The target is a YqcI/YcgG family protein from Bartonella, possibly a single domain of it: MLRFGFYNKLTAKNMMEDLINYCDNYKNFGKNTSFVAFEEPAPIQSIEVYREKFWSILKDLRMLDDREWPKHIPKNMDDPLWEFCFHGEPMFIVCNTPSHINRISRKSSTFMLTFQPRWIFLICSIQNKKQKMHSPL
The starting minibinder, which serves as the first template: QDTVVFTARGEDSTDPDNTPEDRLIDSQARAMQRLIDALRDGEISEAEADELHDLIMEARQNLGDPEQVVDDFFAR

The two are predicted to dock like this:
Amino acid sequence: MLRFGFYNKLTAKNMMEDLINYCDNYKNFGKNTSFVAFEEPAPIQSIEVYREKFWSILKDLRMLDDREWPKHIPKNMDDPLWEFCFHGEPMFIVCNTPSHINRISRKSSTFMLTFQPRWIFLICSIQNKKQKMHSPL
Amino acid sequence: QDTVVFTARGEDSTDPDNTPEDRLIDSQARAMQRLIDALRDGEISEAEADELHDLIMEARQNLGDPEQVVDDFFAR
């Protein structure tokens, strides 16, 4: 419930309260978690339309955000260290669409987003480094 | 080939990377899609979806296989 959102139309405005509630409470789950936003099926559109939709949602979330952007993360998207932030949280986001043809892992019945707080992802990356320190790569 | 990937780093990718990290992210994405489909179709309850979500994310953290977790969940 707190980790799932279902929307007739997935927009920043329709999702924002649920995403904020997730951000305020996800540490209470005591584990790695994510927030999954699922849009009701609609006529399939081109991958370019879904790309624009994805970035428009992120842009609108940033515009509606009343929290300060984290100091250690660049605001300029052209910076290689940039990552999306919302509600004080840097986030890893996966988008699935009905129009993914070549990357089947990202194909879905409809447009959907998975938001994962970056600190969980960073912990996994540290564990990977420790493992790789014992194996050549 | 056009293999667009939308990621948290704010960029599209047309290159199907096969790094261990990318394969793990892909497995998680497939696992989440299967979870959502099952929940939407009424094949699992909200409680079961929460349980499966926890198992998927645990597999991601432990460098396991999130999609295999889904296979195992539905085999029980």
């Amino acid at each position: 419930m707190l980790r799932f959102g279902f929307y007739n139309k997935l927009t920043a405005k329709n999702m924002m309260e649920d995403l904020i509630n997730y951000c305020d409470n996800y540490k209470n789950f005591g584990k790695n978690t994510s927030f999954v936003a699922f849009e009701e099926p609609a006529p399939i559109q081109s991958i370019e339309v879904y790309r624009e939709k994805f970035w428009s949602i992120l842009k609108d979330l940033r515009m509606l955000d009343d929290r300060e952007w984290p100091k250690h993360i660049p605001k300029n998207m052209d910076d290689p260290l940039w990552e999306f932030c919302f509600h004080g949280e840097p986030m890893f986001i996966v988008c699935n669409t009905p129009s993914h043809i070549n990357r089947i892992s990202r194909k879905s019945s409809t447009f959907m987003l998975t938001f994962q707080p970056r600190w969980i992802f960073l912990i996994c990356s540290i564990q990977n480094k420790k493992q790789k320190m014992h194996s050549p790569l | 080939q056009d293999t667009v990937v939308f990621t948290a780093r704010g960029e599209d990718s047309t290159d199907p990377d096969n790094t261990p990290e990318d394969r793990l992210i892909d497995s998680q994405a497939r696992a989440m899609q299967r979870l959502i489909d099952a929940l939407r179709d009424g094949e699992i309850s909200e409680a079961e979806a929460d349980e499966l979500h926890d198992l998927i994310m645990e597999a991601r953290q432990n460098l396991g296989d999130p999609e295999q977790v889904v296979d195992d969940f539905f085999a029980r």
All structures and outcomes described here are computer predictions; none has been measured in an experiment.

The first variant carries two mutations, threonine 7 to valine and histidine 53 to tyrosine. In the template, Thr7 sits in the N-terminal loop and lightly touches target Phe54, Trp55 and Ile93. His53, in the second helix, packs against target Arg3, Phe4 and Ser34 and hydrogen-bonds to Ser34. The double variant shows reduced predicted binding to the target, and the template is kept. Neither new side chain is placed reliably, so the contacts do not explain the result. Tyrosine's greater bulk at position 53 may contribute, but the two mutations are not separated.

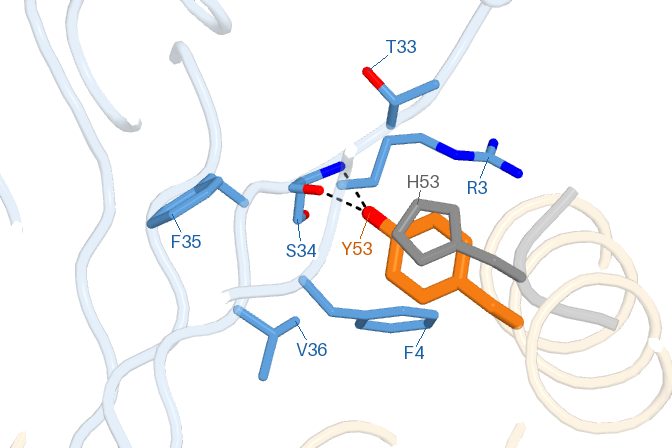
Close-up of histidine 53 to tyrosine (old side chain gray, new one orange, target blue), with target residues including Arg3, Phe4 and Ser34. Only one of the repeated predictions is pictured each time, with dashes for its possible hydrogen bonds; only those that persist from model to model count as bonds in the text.

The next variant combines glutamine 28 to phenylalanine with histidine 53 to asparagine. Gln28, in the first helix, hydrogen-bonds to target Gln116; His53 has the contacts already described. The affinity of this variant, set against the template, is predicted to come out behind, and the template stands. Again the new side chains have no dependable placement. Phenylalanine's side chain cannot hydrogen-bond to Gln116, which is one possible cause, though the shorter Asn53 may matter as well.

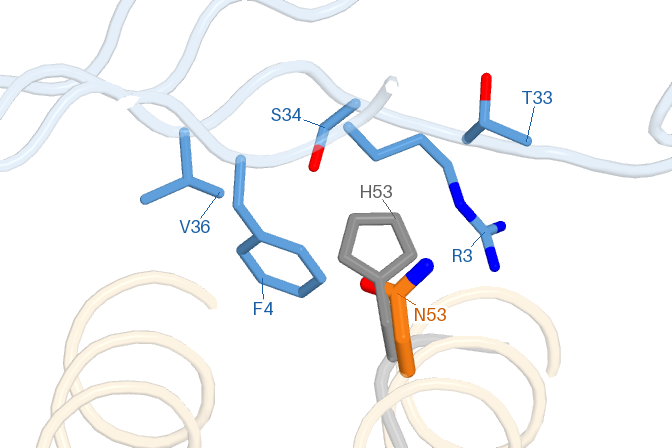
Close-up of histidine 53 to asparagine, the variant laid onto the earlier design's pose, with target residues including Arg3, Phe4 and Ser34.

Threonine 7 to asparagine is then paired with aspartate 54 to asparagine. Thr7 makes only light contacts, while Asp54, in the second helix, forms a salt bridge with target Arg3. Together, these mutations within the binding region strongly favor predicted binding to the target, and the double variant becomes the new template. The binder shifts on the target. Asn54 now packs against and hydrogen-bonds to target Asn32, and Asn7 lightly touches target Met91 and Phe92. Leu39 and Glu46 gain contact with target Phe4, and the Asp50 side chain hydrogen-bonds to the backbone of target Leu2; Leu35, Ile36 and Ala49 lose their contacts with Phe4. A neutral amide plausibly suits Asn32 as a polar partner, but the share due to each mutation is unknown.

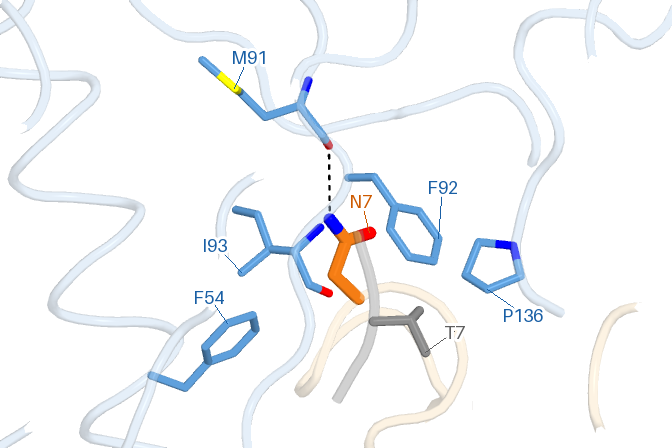
Close-up of threonine 7 to asparagine, with target residues including Met91, Phe92 and Ile93.

The following variant has arginine 40 to lysine and methionine 57 to phenylalanine. Arg40, in the first helix, packs on target Phe38 and hydrogen-bonds to target Ser109. Met57, in the second, packs on target Asn32 and Phe121. Introduced into this binder, the pair is a large predicted setback, and the template is unchanged. Lys40 only grazes target Phe6, and Phe57 keeps Asn32 but loses Phe121. The binder also shifts: Glu46 leaves target Phe4, and Gln61 loses hydrogen bonds to the backbone of target Lys31 and Ile120. The lost contacts of Arg40 are a plausible part of the cost, although the mutations are not isolated.

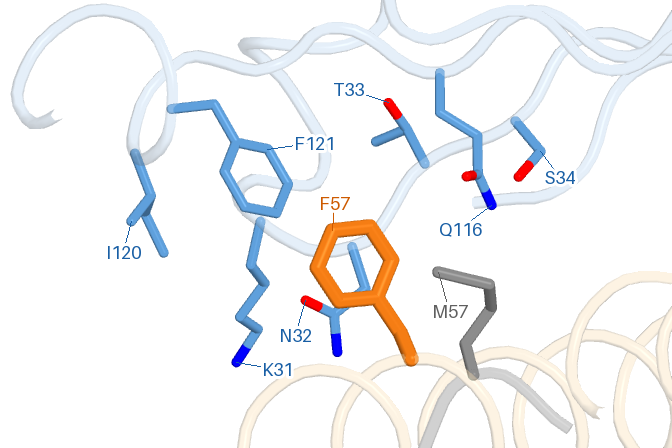
Close-up of methionine 57 to phenylalanine, with target residues including Asn32, Ile120 and Phe121.

Alanine 29 to valine changes a small residue in the first helix that lightly touches target Val94, Asn96, Ser105 and Arg106. The binder with this mutation is predicted to underperform the template by a wide margin, so Ala29 is retained. Val29 packs more fully on Val94, Ser105 and Arg106, and Leu35 gains target Leu2, but Asp37 loses a hydrogen bond to target Ser109. The extra contact does not pay, perhaps because there is little room for a larger side chain.

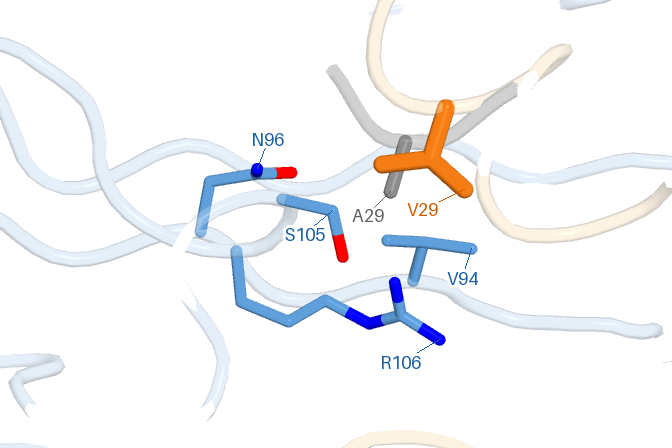
Close-up of alanine 29 to valine, with target residues Val94, Asn96, Ser105 and Arg106.

Alanine 29 to histidine tests the same position, with the same light contacts in the template. Predicted binding with this mutation worsens sharply, and the template again remains. His29 has no trustworthy placement, so there are no new contacts to interpret; the result is nevertheless consistent with a limit on size here.

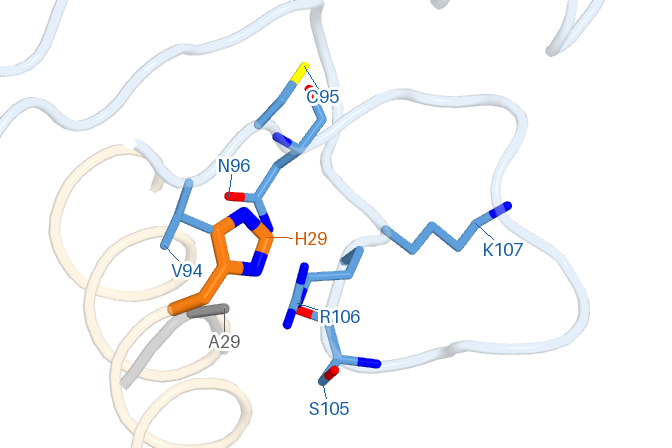
Close-up of alanine 29 to histidine, the variant laid onto the earlier design's pose, with target residues including Val94, Ser105 and Arg106.

Glutamate 46 to proline comes together with asparagine 54 to histidine, both in the second helix. Glu46 packs on target Phe4, and Asn54 packs on and hydrogen-bonds to target Asn32. This variant shows strongly reduced predicted binding to the target and is not carried forward. Neither replacement is positioned with confidence. Loss of the amide at position 54 is one candidate cause, but the proline could be equally responsible.

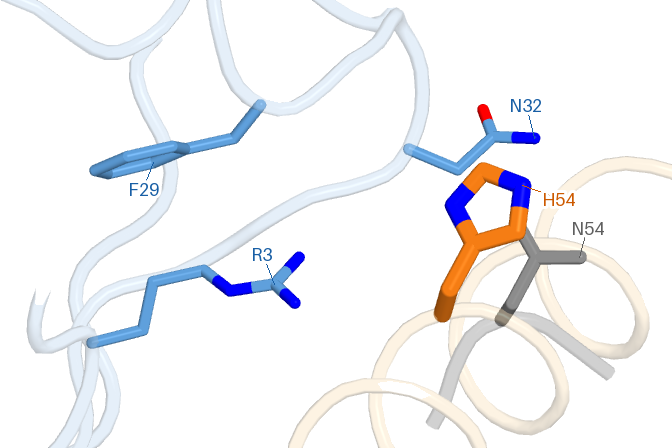
Close-up of asparagine 54 to histidine, with target residues Arg3, Phe29 and Asn32.

Glutamine 1 to histidine alters the first residue of the binder, where Gln1 lightly touches target Arg51. The affinity of this variant, set against the template, is predicted to come out about even, and the template is kept. His1 makes no lasting contact with the target. The chain end probably contributes little to binding.

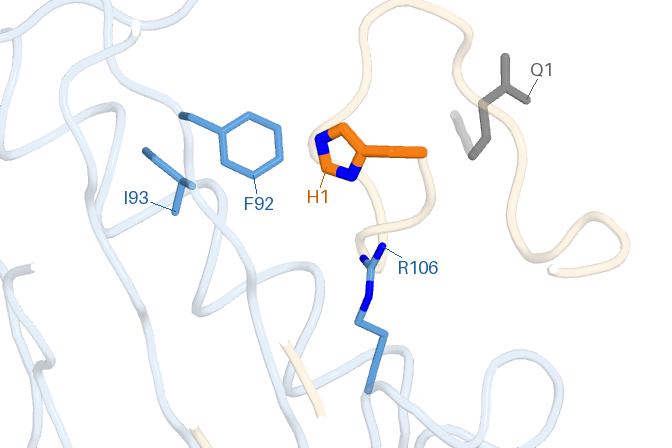
Close-up of glutamine 1 to histidine, the old binder laid onto the new pose, with target residues Phe92, Ile93 and Arg106.

Threonine 3 to serine is combined with histidine 53 to tyrosine. Thr3, in the N-terminal loop, has no steady target contact. His53 in the current template packs on target Leu2, Thr33 and Ser34 and hydrogen-bonds to Ser34. The pair strongly disfavors predicted binding to the target, and the template stands. No reliable placement is available for either new residue. Since threonine to serine is a small change at a position with little contact, the bulkier Tyr53 is the likelier problem, though this remains unproven.

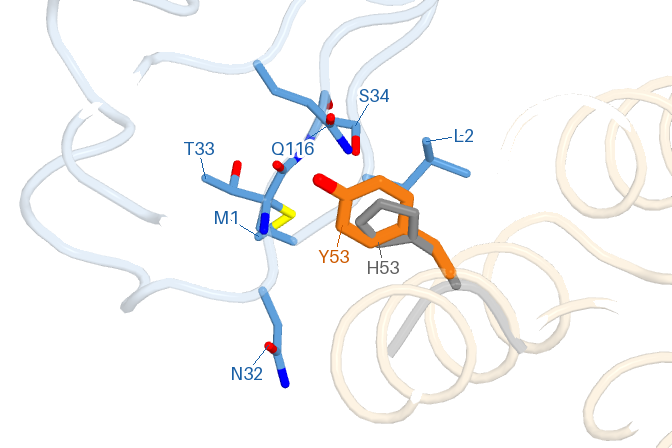
Close-up of histidine 53 to tyrosine, the variant laid onto the earlier design's pose, with target residues including Leu2, Thr33 and Ser34.

Asparagine 7 to phenylalanine is paired with histidine 53 to phenylalanine. Asn7 lightly touches target Met91 and Phe92, and His53 has the contacts just given. Introduced into this binder, the two mutations are a large predicted setback, leaving the template as it was. Neither phenylalanine settles into a credible position. At position 53 its side chain cannot replace the hydrogen bond to target Ser34, which may explain part of the loss.

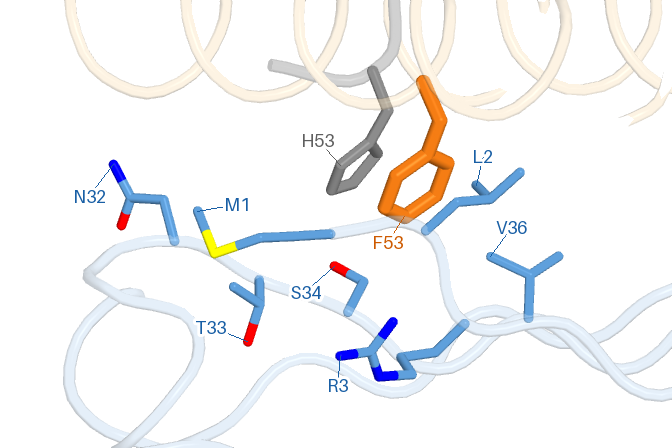
Close-up of histidine 53 to phenylalanine, with target residues including Leu2, Thr33 and Ser34.

Isoleucine 36 to methionine lies in the first helix, where Ile36 packs on target Val36, Phe38 and Met112. The binder with this mutation is predicted to outbind the template and replaces it. Met36 keeps all three contacts and adds target Phe4 and Phe6; Arg40 also gains Phe6, while Thr14 loses target Asn102. The longer, flexible nonpolar side chain probably reaches more of this hydrophobic patch.

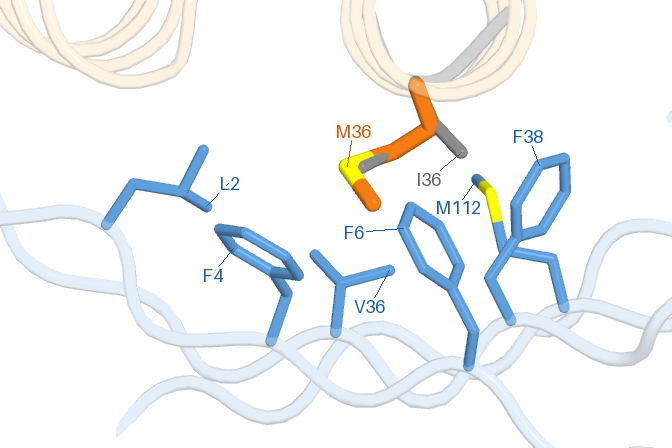
Close-up of isoleucine 36 to methionine, with target residues including Phe4, Phe6, Val36, Phe38 and Met112.

Isoleucine 25 to phenylalanine also falls in the first helix, where Ile25 packs on target Phe92. Predicted binding with this mutation worsens sharply, and the template is retained. Phe25 keeps Phe92 and adds target Val94, but the binder shifts. Leu35 gains target Phe4 and Asp50 gains a salt bridge and a backbone hydrogen bond to target Arg3, whereas Gln33 loses target Ser108 and Met36 loses target Val36 and Met112. The larger ring may disturb the fit around Met36.

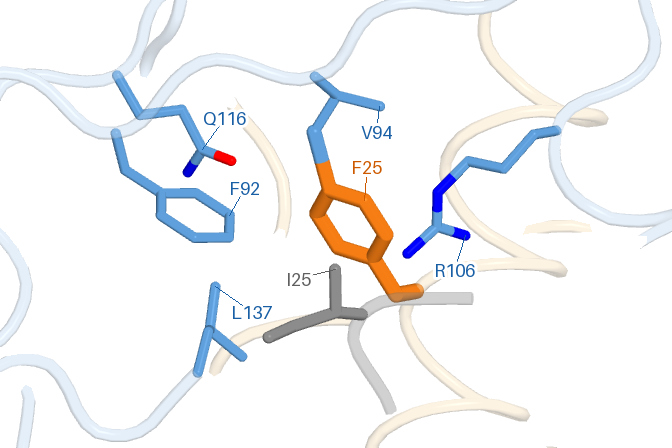
Close-up of isoleucine 25 to phenylalanine, with target residues including Phe92, Val94 and Arg106.

Methionine 32 to isoleucine affects a first-helix residue that lightly touches target Leu2, Ser34, Val36, Met112 and Thr114. This variant shows essentially unchanged predicted binding to the target, and the template stays. Ile32 packs on Met112, while Met36 loses that same residue. One nonpolar contact appears to substitute for another.

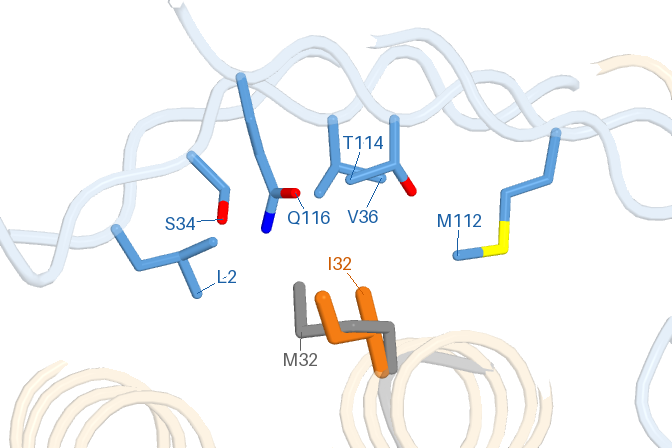
Close-up of methionine 32 to isoleucine, with target residues including Leu2, Val36 and Met112.

The next variant joins glutamine 33 to arginine, in the first helix, and arginine 60 to isoleucine, in the second. Gln33 packs on target Ser108, and Arg60 on target Phe121. The affinity of the variant, set against the template, is predicted to come out behind, so neither mutation is kept. Arg33 retains Ser108 and hydrogen-bonds to the backbone of target Lys107; Ile60 retains Phe121. Ala8 gains a backbone hydrogen bond with target Ile93, but Gln61 loses one to the backbone of target Lys31. Arg33's positive charge near Lys107 may be unfavorable, though the contacts do not settle the matter.

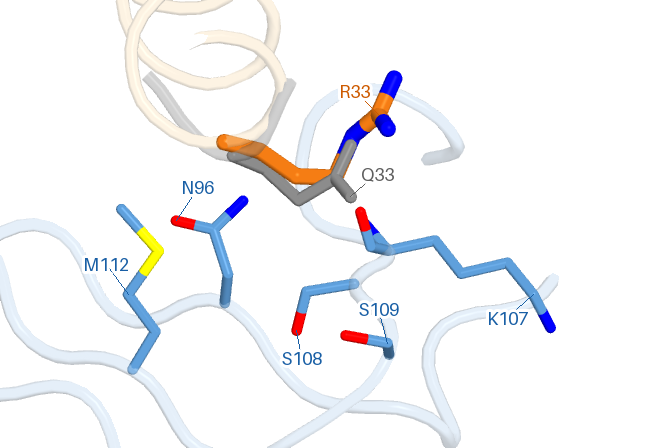
Close-up of glutamine 33 to arginine, with target residues including Lys107, Ser108 and Ser109.

Glutamine 1 to histidine returns, now with leucine 63 to methionine. Gln1 grazes target Pro80, Leu81 and Trp82 in this template, and Leu63, in the loop after the second helix, has no steady contact. The pair has a neutral predicted influence on binding to the target, and the template is unchanged. Neither new side chain engages the target steadily, which fits the small effect.

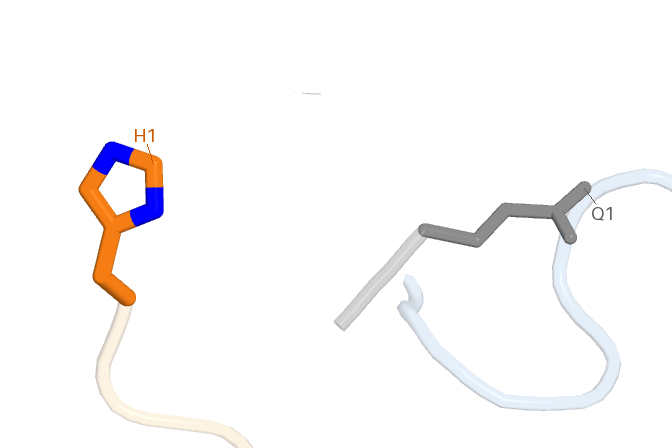
Close-up of glutamine 1 to histidine, the old binder laid onto the new pose, with no target residue close enough to be drawn.

Serine 27 to alanine concerns a first-helix residue without steady target contact. Introduced into this binder, it is a neutral change for predicted binding, and Ser27 remains in the template. Ala27 is equally uninvolved. Nearby Asp26 loses its hydrogen bond to target Ser105, apparently at little cost.

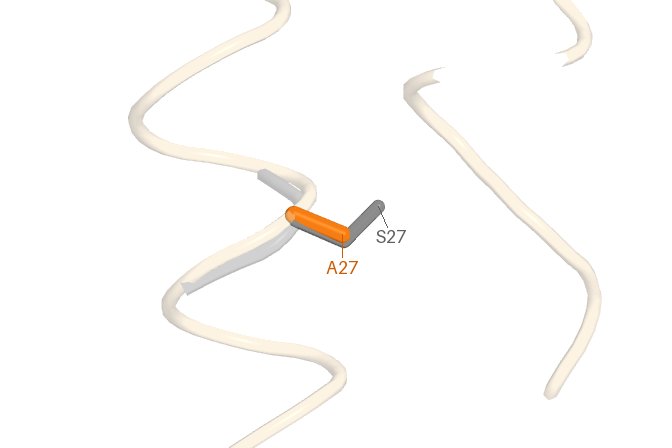
Close-up of serine 27 to alanine, with no target residue close enough to be drawn.

Aspartate 26 to phenylalanine removes a first-helix acid that forms salt bridges with target Arg103 and Arg106 and packs on and hydrogen-bonds to target Ser105. The binder with this mutation is predicted to match the template, which is kept. Phe26 has no steady contact, and the binder shifts. Val4 and Phe6 gain backbone hydrogen bonds with target Thr97 and Cys95, respectively; Gln33 loses target Ser108, and Arg40 loses target Phe6 and Ser109. The new backbone bonds may offset the missing charge pairing.

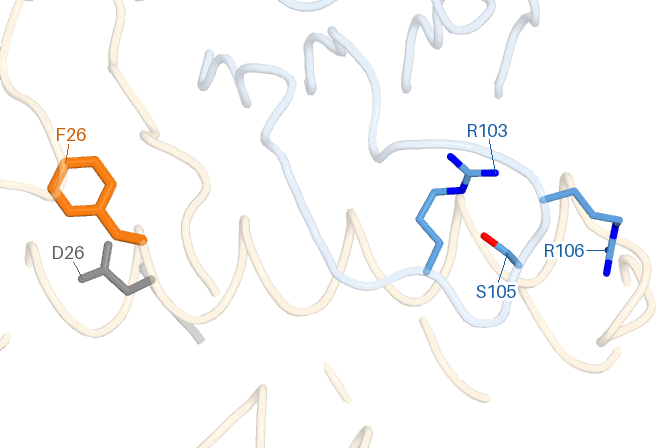
Close-up of aspartate 26 to phenylalanine, with target residues Arg103, Ser105 and Arg106.

Aspartate 15 to arginine is combined with leucine 39 to valine. Asp15, in the N-terminal loop, lightly touches target Arg103; Leu39, in the first helix, packs on target Phe4 and Phe6. Predicted binding with the pair holds, and the template is again retained. Arg15 has no steady contact, Val39 keeps both phenylalanines, and Glu11 gains target Trp55. Valine is evidently still nonpolar enough to serve at position 39.

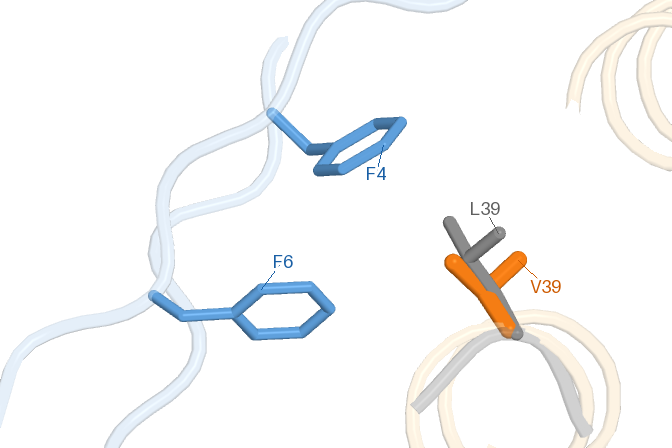
Close-up of leucine 39 to valine, with target residues Phe4 and Phe6.

Methionine 36 to lysine replaces the side chain that packs on target Phe4, Phe6, Val36, Phe38 and Met112. This variant shows strongly reduced predicted binding to the target, so Met36 stays. Lys36 retains only Phe38 and Met112 of those five. Asp37 loses target Ser109, Leu39 loses Phe6, and Arg40 loses Phe38. A charged group is probably poorly suited to this hydrophobic patch.

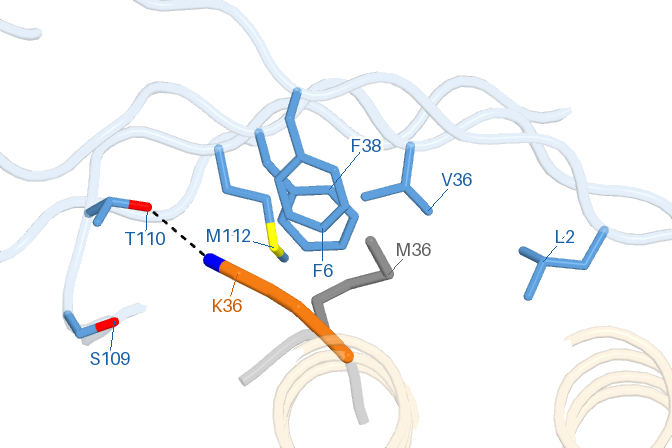
Close-up of methionine 36 to lysine, with target residues including Phe6, Val36, Phe38 and Met112.

The overall best design therefore carries threonine 7 to asparagine, aspartate 54 to asparagine and isoleucine 36 to methionine, and is predicted to bind far better than the starting design: QDTVVFNARGEDSTDPDNTPEDRLIDSQARAMQRLMDALRDGEISEAEADELHNLIMEARQNLGDPEQVVDDFFAR

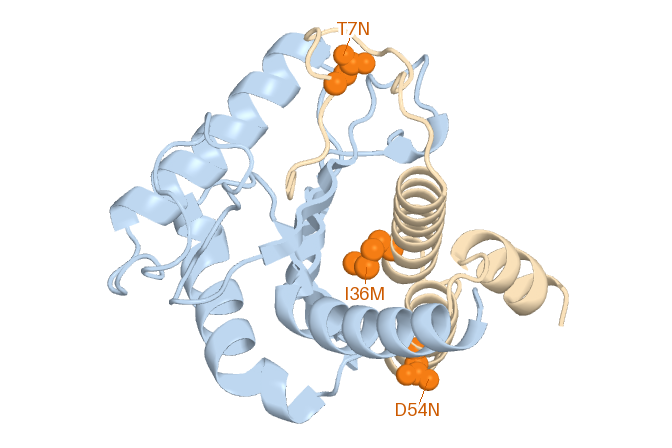
The whole final complex, target pale blue and binder pale orange, with the side chains that differ from the start as orange spheres.

For this target, the predictions favor a first helix with a nonpolar face against target Phe4, Phe6, Val36, Phe38 and Met112. Position 36 is the clearest case: long, flexible methionine is preferred to isoleucine, and charged lysine is to be avoided. Position 39 accepts leucine or valine, and position 32 methionine or isoleucine. Position 29 favors small alanine, and position 25 isoleucine over phenylalanine. Asp26 pairs with target arginines, yet its loss is predicted to be tolerated.

On the second helix, histidine at position 53 looks worth keeping beside target Ser34, since tyrosine, asparagine and phenylalanine all appear in weaker predicted variants, though always alongside another mutation. Asparagine at position 54 suits target Asn32, with similar doubt about its separate contribution. Retaining both Arg40 and Met57 is also favored, because their joint replacement is costly. Positions 1 and 27 have little influence and offer little to gain.